# Side-chain swaps in a nanobody against an Rrf2 family regulator

The target is an Rrf2 family transcriptional regulator from unclassified Candidatus Omnitrophota, possibly just one domain of it: MIKLYSKGCEHVLRIISKIPQDEYSRIFLAKNLCRKSKVPEYSARKGLQLLVQKKILKAVTGPGGGYRFTTHPEKTPLYDIVNAIDGKDSLKRCIMGLPDCGSKNPCPLHDTWKDLKGKLLGQFENKTLFDLMSKTASKK

The starting nanobody, numbered sequentially along its chain: QVQLQESGGGLVQPGGSLRLSCAASGSISSFTGVGWYRQPPGKQREWVATIRSTGRTTYADSVKGRFAISRDNAKNTVYLQMNDLKPEDTAVYYCNAYRGRRDSWGQGTQVTVSS

The two are predicted to dock like this:
């Protein structure tokens, strides 16, 4: 199986996808979003705290452990989420897992992966947290 | 520091149109994106539309189909064409240019939609 990003990163992306776009300025609770997205709460809290460390989110103290975006999520590319959780350049690694895969030491999939990776990185840099969020309007 | 100056606000009747301009003191292509925000009377500032350096545009649901954001790189200006204006569109409109977490705001321009 091709592994683009960690399970922890997948969990965070899934949680954010359940936040309605019209609630971008509201505090959201990890517990509620974990329930909606079927994500383990321990994994979600770990990932969300990494986003707080990178100042993508701000933790709000109080019951339930709320969070809010530090800026409008339209300003935050998806690439920043992957970097915050999986580390810098995690999407640039070799598909075979080889540490020095390159034009001098190409794995069997090097050229195909280079092309696919370029297209994928472009999407993660162009798409934002806001694009990931739910288009369904929140209930009043 | 890049400075932003909004213009084109004013008083308009419902159903009317206005075009806002946001002029930048530097190249707008150096930003990740430029957006319009608005602050209605007595309410929090809210996002309206964004145009990214790639040309991609996005809109708040409340303005889709009525507003159009565009840019002219030669003039370092971003525009917000506002059509079919409604009293609910009454607000101070702000331009925001951003790169990463750094951003600059304009001073705002008043739009009033009143019969």
């Amino acid at each position: 199986m091709i592994k683009l990003y960690s399970k922890g990163c997948e969990h965070v992306l899934r949680i954010i996808s359940k936040i309605p776009q019209d609630e971008y300025s509201r505090i959201f609770l990890a517990k509620n979003l974990c329930r909606k997205s079927k994500v383990p709460e321990y994994s979600a809290r770990k990932g969300l705290q990494l986003l707080v460390q990178k100042k993508i989110l701000k933790a709000v103290t109080g019951p339930g452990g709320g969070y809010r975006f530090t800026t409008h999520p339209e300003k935050t590319p998806l690439y920043d989420i992957v970097n915050a959780i999986d580390g810098k350049d995690s999407l640039k690694r070799c598909i075979m897992g080889l540490p020095d895969c390159g034009s001098k030491n190409p794995c069997p999939l090097h050229d195909t992966w280079k092309d696919l990776k370029g297209k994928l990185l472009g999407q993660f840099e162009n798409k934002t947290l806001f694009d990931l969020m739910s288009k369904t309007a929140s209930k009043k | 520091q890049v400075q932003l100056q909004e213009s084109g606000g004013g008083l308009v009747q419902p159903g009317g149109s206005l075009r806002l301009s946001c002029a930048a003191s530097g190249s707008i292509s150096s930003f990740t994106g430029v957006g319009w925000y608005r602050q209605p009377p007595g309410k929090q500032r809210e996002w309206v539309a964004t145009i990214r350096s790639t040309g991609r545009t996005t809109y708040a649901d409340s303005v889709k189909g009525r507003f159009a954001i565009s840019r002219d790189n030669a003039k370092n200006t971003v525009y917000l064409q506002m059509n079919d204006l409604k009293p609910e569109d009454t607000a101070v409109y702000y331009c925001n240019a951003y790169r990463g977490r750094r951003d600059s705001w304009g001073q705002g321009t008043q739009v009033t939609v009143s019969s």

All structures and binding changes here are computational predictions, not measurements.

## Y98I and R101F

With Y98I and R101F in the binder's CDR3 loop, affinity will probably fall sharply. In the starting design, our first reference, Tyr98 rests against the target's Lys75, and Arg101 hydrogen-bonds to the backbone of the target's Lys55. The swaps remove a ring and a hydrogen-bond donor, and the model can no longer place the binder reliably. Either could be responsible.

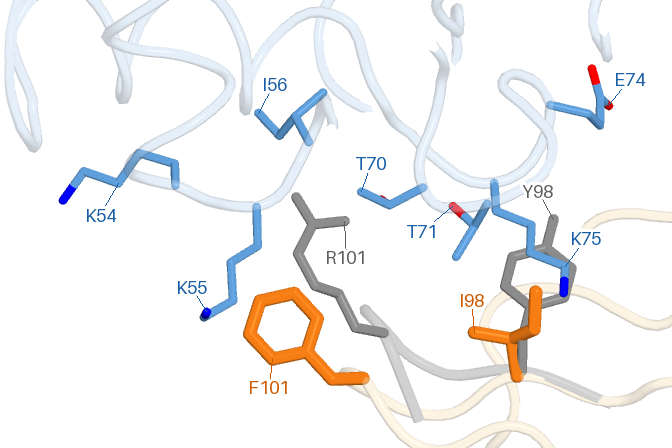
R101F and Y98I laid onto the reference pose near target Lys55, Thr70 and Lys75, with old side chains gray, new ones orange and target residues blue. These views use one predicted model apiece and draw its polar contacts as dashes; a bond that most other predictions lack is treated as absent in the text.

## R101W and D103W

Grafting R101W and D103W onto the reference greatly loosens its predicted grip. Besides Arg101's hydrogen bond, this gives up the salt bridge from the binder's Asp103 to the target's Lys75. No convincing complex emerges, perhaps because two tryptophans are too bulky for this stretch of CDR3.

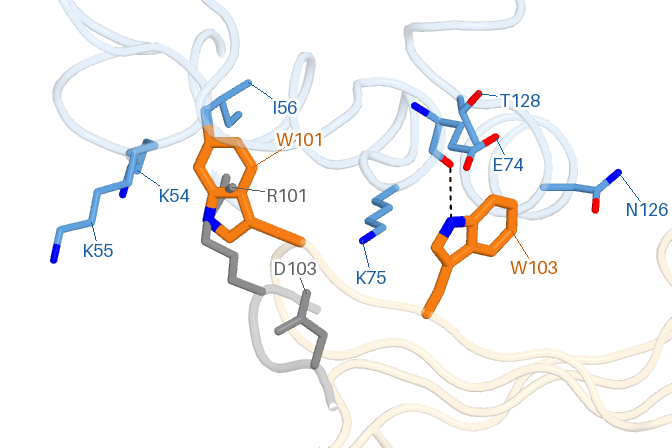
R101W and D103W, with target residues including Lys55, Glu74 and Lys75.

## R56Y and D103N

Introduced together, R56Y and D103N give an improved predicted affinity. In CDR2, Arg56 forms a salt bridge with the target's Asp131 but also lies against the target's positively charged Lys127. Tyr56 instead settles against the target's Asn126, plausibly relieving that repulsion. Asn103 keeps hold of the target's Lys75, trading a salt bridge for a hydrogen bond.

The framework shifts too. The binder's Gln44 gains a hydrogen bond to the backbone of target Asp22, its Arg45 takes over Trp47's backbone bond to target Tyr24, and its Asp61 meets target Lys135. Binder Thr50 stops packing against target Glu74. Neither swap can claim the gain alone, and both pass into the new reference.

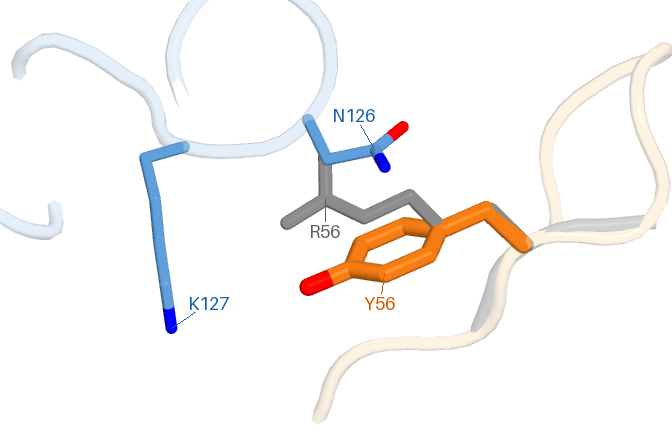
R56Y beside target Asn126 and Lys127, with the old binder laid onto the new pose.

## R52Y and N96D

The predicted effect of R52Y and N96D on binding is strongly negative. The reference's Arg52, in CDR2, lies against the target's Asn126 and hydrogen-bonds to its backbone, while Asn96 in CDR3 hydrogen-bonds to the target's Lys75. Aspartate might seem a natural partner for lysine, yet the pair yields no dependable pose. Tyrosine may fail to reproduce arginine's reach to the backbone, though the two swaps cannot be separated.

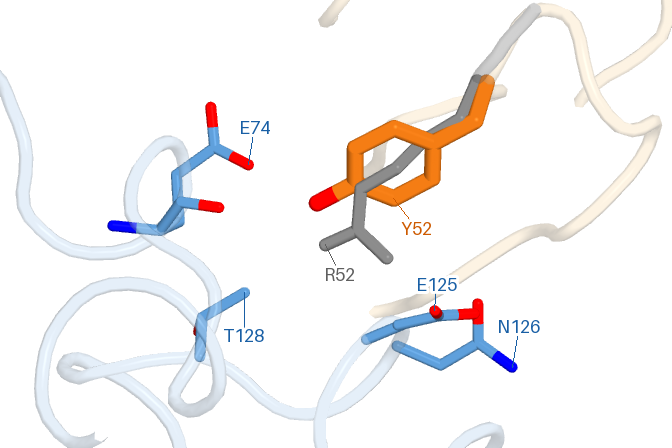
R52Y laid onto the reference pose, near target Glu74, Glu125, Asn126 and Thr128.

## Y98V

With Y98V alone, affinity will probably drop steeply. The binder's Tyr98 offers a broad ring to the long side chain of the target's Lys75. Valine is short and branched, so it likely cannot cover the same surface, and the docking becomes uncertain.

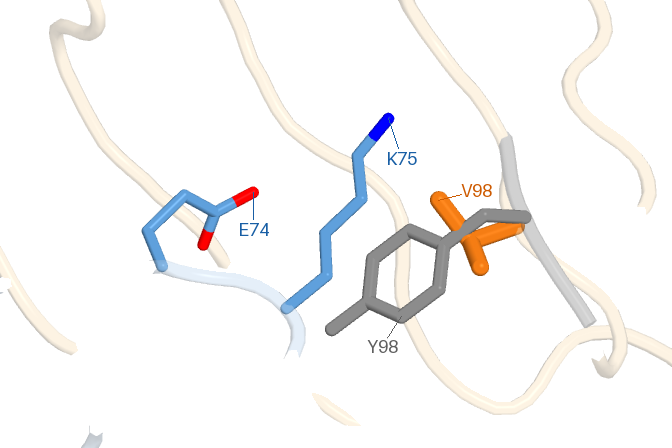
Y98V laid onto the reference pose, beside target Glu74 and Lys75.

## Y56L and N103W

Grafting Y56L and N103W onto the reference is expected to weaken its grip severely. Leucine replaces the flat ring that lies on the target's Asn126, and tryptophan replaces the small amide that accepts a hydrogen bond from the target's Lys75. The model finds no trustworthy arrangement. Tryptophan is a poor stand-in for such an acceptor, but the lost ring may matter as well.

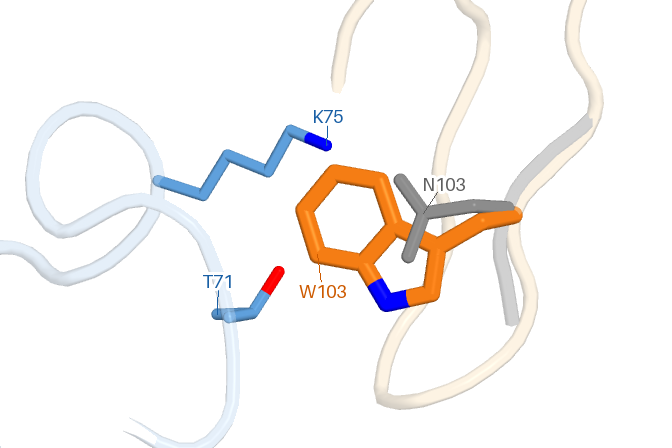
N103W laid onto the reference pose, beside target Thr71 and Lys75.

## T50L and Y56S

Introduced into CDR2, T50L and Y56S leave the predicted affinity badly compromised. In the reference, Thr50 hydrogen-bonds to the target's Glu74, which leucine's side chain cannot do. Serine offers the target's Asn126 far less surface than Tyr56. Either loss could explain why the binder has no clear resting place.

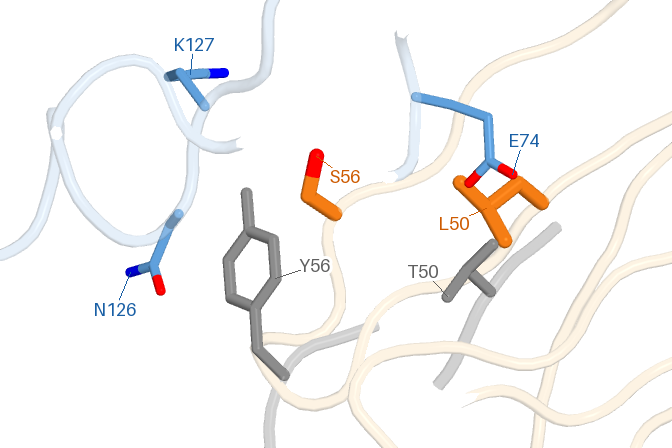
T50L and Y56S, with target Glu74, Asn126 and Lys127.

## Y98I

The modelled effect of Y98I by itself is heavily negative. As with valine, the binder's ring against the target's Lys75 is gone and no reliable pose remains. Isoleucine is larger than valine and thoroughly hydrophobic, which suggests that a greasy side chain is not enough here.

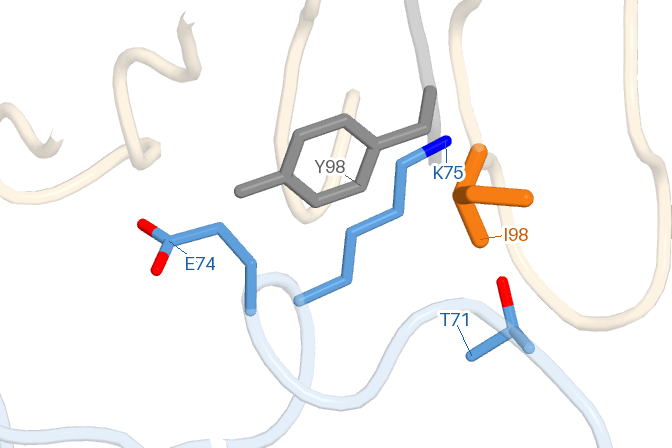
Y98I, with target Thr71, Glu74 and Lys75.

## R52T and Y56N

Given R52T and Y56N, affinity will probably decrease a great deal. The binder's Arg52 and Tyr56 both engage the target's Asn126, and both are shortened. Threonine and asparagine can form hydrogen bonds but may not span the gap, and the complex is left poorly defined.

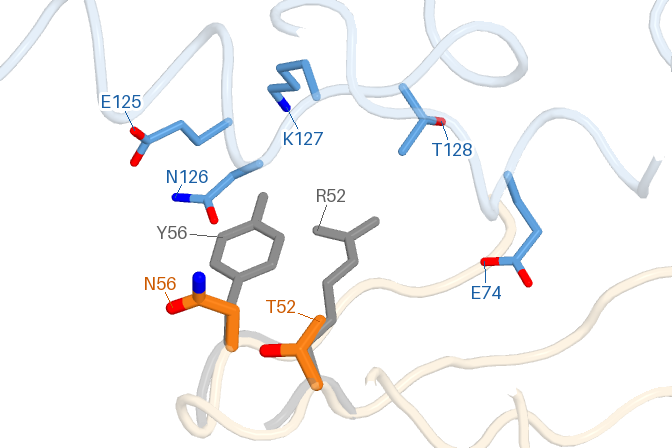
R52T and Y56N laid onto the reference pose, near target Glu125, Asn126 and Lys127.

## R52Q and Y98N

Adding R52Q and Y98N to the reference loosens its computed grip drastically. Glutamine lacks the length and charge that the binder's Arg52 brings to the target's Asn126 backbone, and asparagine lacks Tyr98's ring for the target's Lys75. No credible pose results. Given the earlier single swaps, the change at position 98 might be enough to account for this.

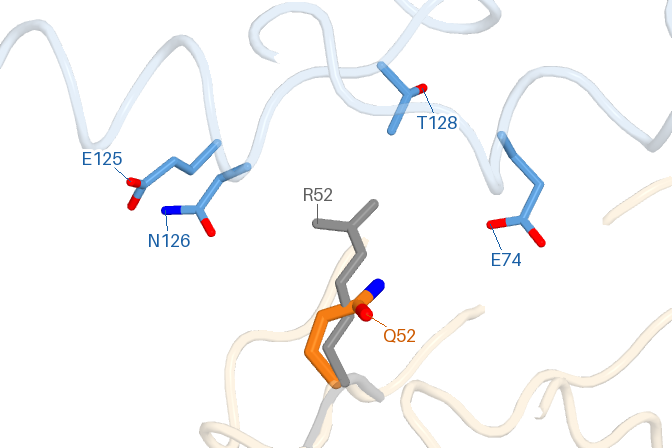
R52Q laid onto the reference pose, near target Glu74, Glu125, Asn126 and Thr128.

## T32N and R102D

Introduced into CDR1 and CDR3 respectively, T32N and R102D improve the predicted affinity. Neither position touches the target consistently, before or after, so their own contacts do not explain the gain. Elsewhere, the binder's Arg52 picks up a hydrogen bond to the backbone of the target's Glu74. Replacing a positive charge with a negative one may suit this lysine-rich target, or the loops may settle differently. Both swaps join the reference.

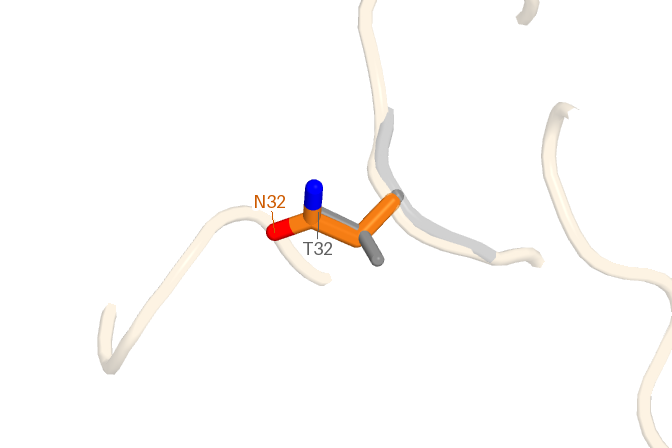
T32N, with no target residue close enough to be drawn.

## Y98F

The predicted effect of Y98F on binding is negative. Phenylalanine still leans on the target's Lys75, but the binder's Arg52 loses its hydrogen bond to the target's Asn126 backbone. Since the pose survives here and not with valine or isoleucine, the ring seems to do much of the work. Tyrosine's hydroxyl apparently adds something, although it shows no direct bond to the target.

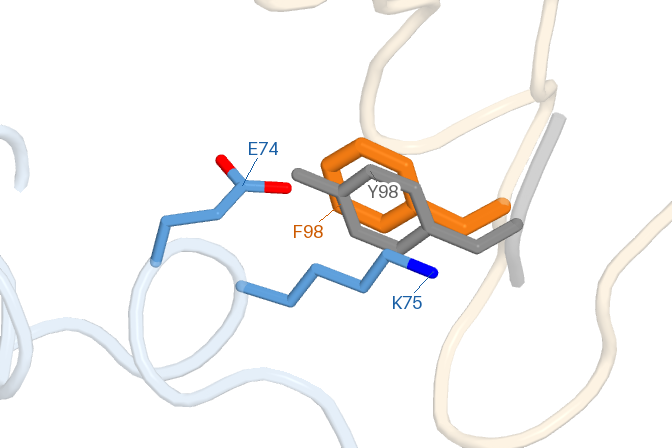
Y98F, with target Glu74 and Lys75.

## R101V

With R101V, affinity will probably increase. By now the binder's Arg101 simply lies against the target's Lys55, whereas valine tucks against the target's Thr70. The binder's Asp61 also stops packing on the target's Lys135. A compact nonpolar side chain plausibly suits threonine's methyl group while removing a positive charge from beside a lysine. Val101 becomes part of the reference.

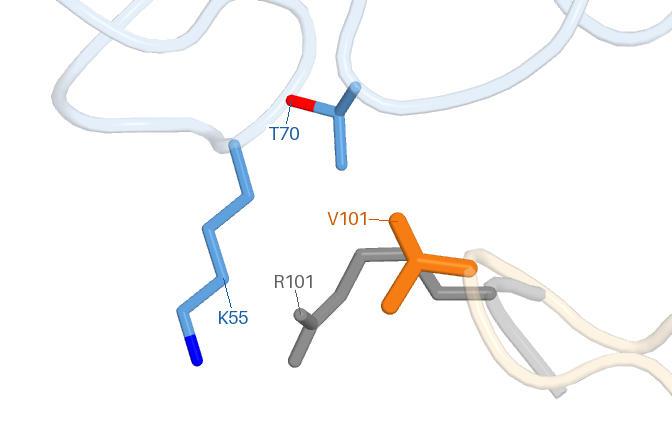
R101V, with target Lys55 and Thr70.

## Y56R

Grafting Y56R onto the reference greatly weakens its expected grip. This restores the starting residue at the cost of the ring on the target's Asn126, and the model cannot settle on a pose. Renewed repulsion from the target's Lys127 is a possible cause. The starting design did dock with Arg56, so the penalty appears to depend on the other swaps made since.

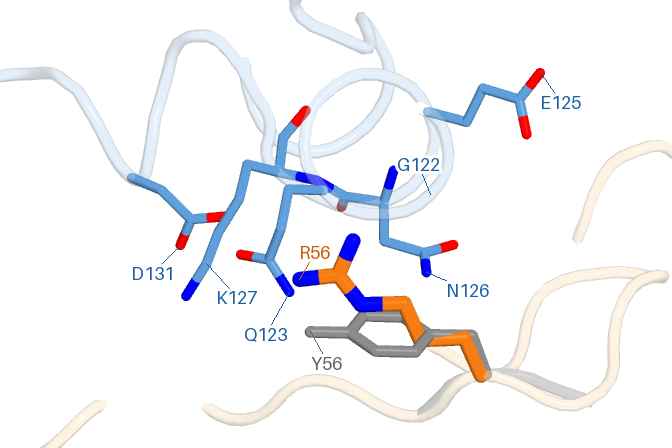
Y56R laid onto the reference pose, near target Asn126, Lys127 and Asp131.

## V101I

Introduced into the binder, V101I leaves the predicted affinity about the same. Isoleucine sits on the target's Thr70 just as valine does, and the binder's Arg52 regains its packing against the target's Asn126. The extra carbon seems tolerated but unrewarded, so the reference keeps Val101.

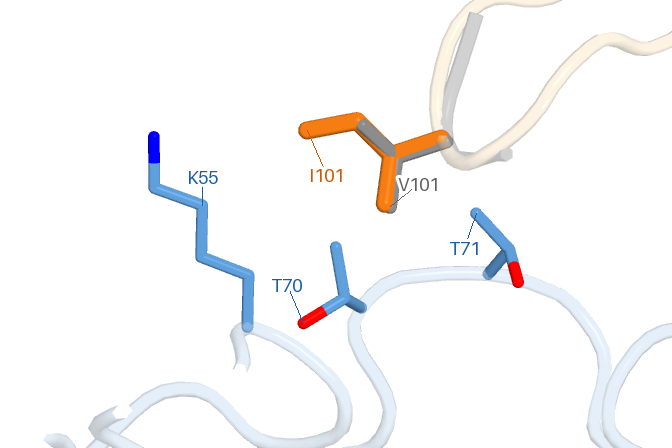
V101I, with target Lys55, Thr70 and Thr71.

## R52K and T54D

The computed effect of R52K and T54D is strongly negative. The binder still docks, with Lys52 hydrogen-bonding to the backbone of the target's Glu125 as well as the Asn126 backbone that Arg52 reaches. Asp54, like Thr54, only grazes the target's Asn126. These contacts do not explain the drop. Lysine may be a poor substitute for arginine's broad guanidinium group, or the new negative charge may be unwelcome near the target's Glu125.

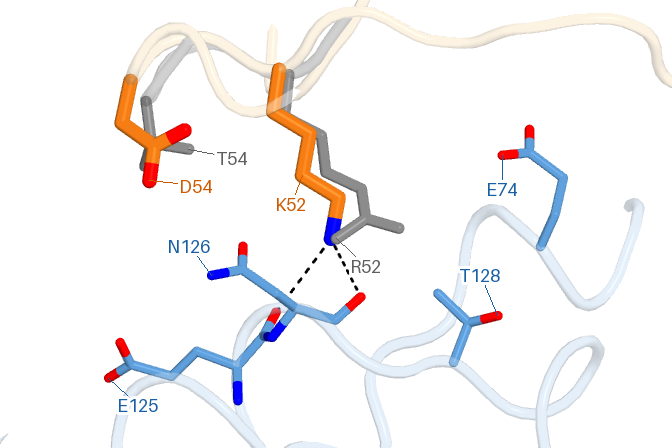
R52K and T54D, with target Glu74, Glu125, Asn126 and Thr128.

## Y98E and N103W

In a variant with Y98E and N103W, affinity will probably fall a long way. Both swaps remove partners of the target's Lys75: the binder's Tyr98 ring and its hydrogen-bonding Asn103. Glutamate could in principle pair with the lysine, but no well-supported complex forms. Opposite charge apparently cannot make up for both losses.

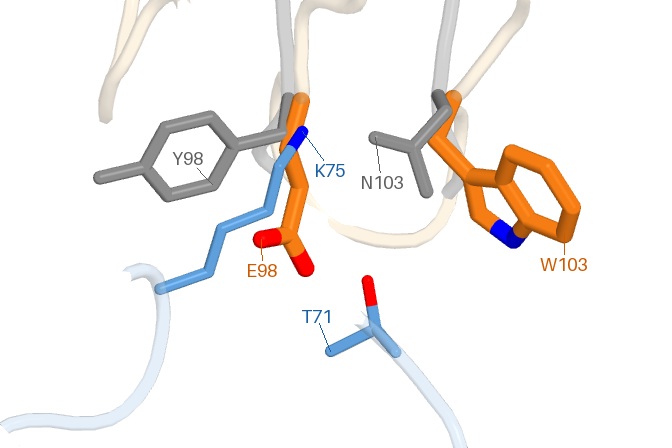
N103W and Y98E, with target Thr71 and Lys75.

## R52K and Y98E

Grafting R52K and Y98E onto the reference sharply loosens its predicted grip. The binder gives up Arg52, bonded to the target's Asn126 backbone, along with the ring against the target's Lys75, and its placement becomes unreliable. Lys52 did allow docking when Tyr98 was present, which points toward Glu98 without isolating it.

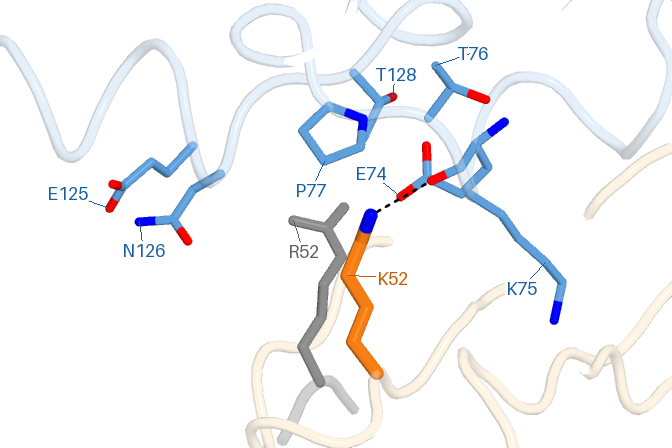
R52K, with target residues including Glu74, Lys75, Glu125 and Asn126.

## What this target wants from a binder

The best design overall carries T32N, R56Y, R101V, R102D and D103N: QVQLQESGGGLVQPGGSLRLSCAASGSISSFNGVGWYRQPPGKQREWVATIRSTGYTTYADSVKGRFAISRDNAKNTVYLQMNDLKPEDTAVYYCNAYRGVDNSWGQGTQVTVSS

It is predicted to bind far better than the starting nanobody, although confidence in its modelled interface is only moderate.

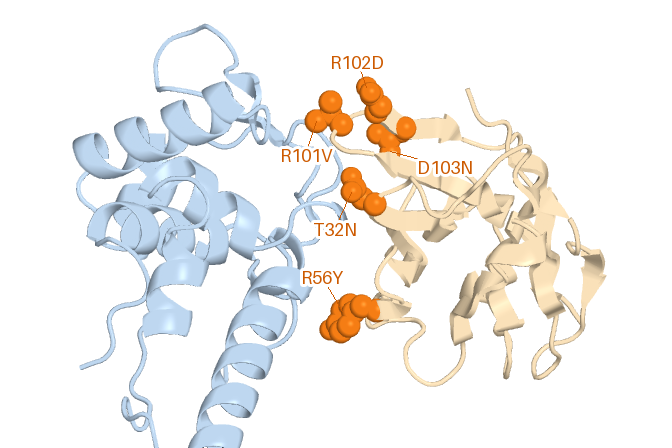
The whole final complex, with the target pale blue, the binder pale orange and side chains that differ from the start as orange spheres.

The predictions favor surrounding the target's helical Glu74 and Lys75 with aromatic rings and neutral hydrogen-bonding groups. Lys75 is met by the binder's Tyr37 and Tyr98 and bonded by its Asn96 and Asn103. Tyrosine is the clear preference at binder position 98, where phenylalanine does worse and valine or isoleucine much worse. Target Glu74 takes hydrogen bonds from the binder's Tyr37, Thr50 and Trp47.

At the target's Asn126, the predictions favor binder Arg52 for the backbone bond and Tyr56 for packing. The evidence for Tyr56 includes a single swap, while Arg52 was only ever replaced alongside another residue. Next to the target's Thr70, binder position 101 does well with a modest branched side chain, either valine or isoleucine. Binder Asn32 and Asp102 help as a pair, for reasons that remain unclear.

The framework supplies much of the remaining interface, though it was never varied. The binder's Tyr37 and Trp47 rest on target His72, with Trp47 also reaching target Phe130. Its Gln44 and Arg45 hydrogen-bond to target Ser25 and Tyr24, and its Asp61 forms a salt bridge with target Lys135.

The predictions discourage removing the binder's rings at 56 and 98, and keeping arginine at 56 or 101, beside target lysines. Tryptophan at 103 and large aromatics at 101 also look risky, though they appeared only in double swaps. Above all, the model favors a close fit around the target's Lys75 and Asn126, with little positive charge facing its lysines.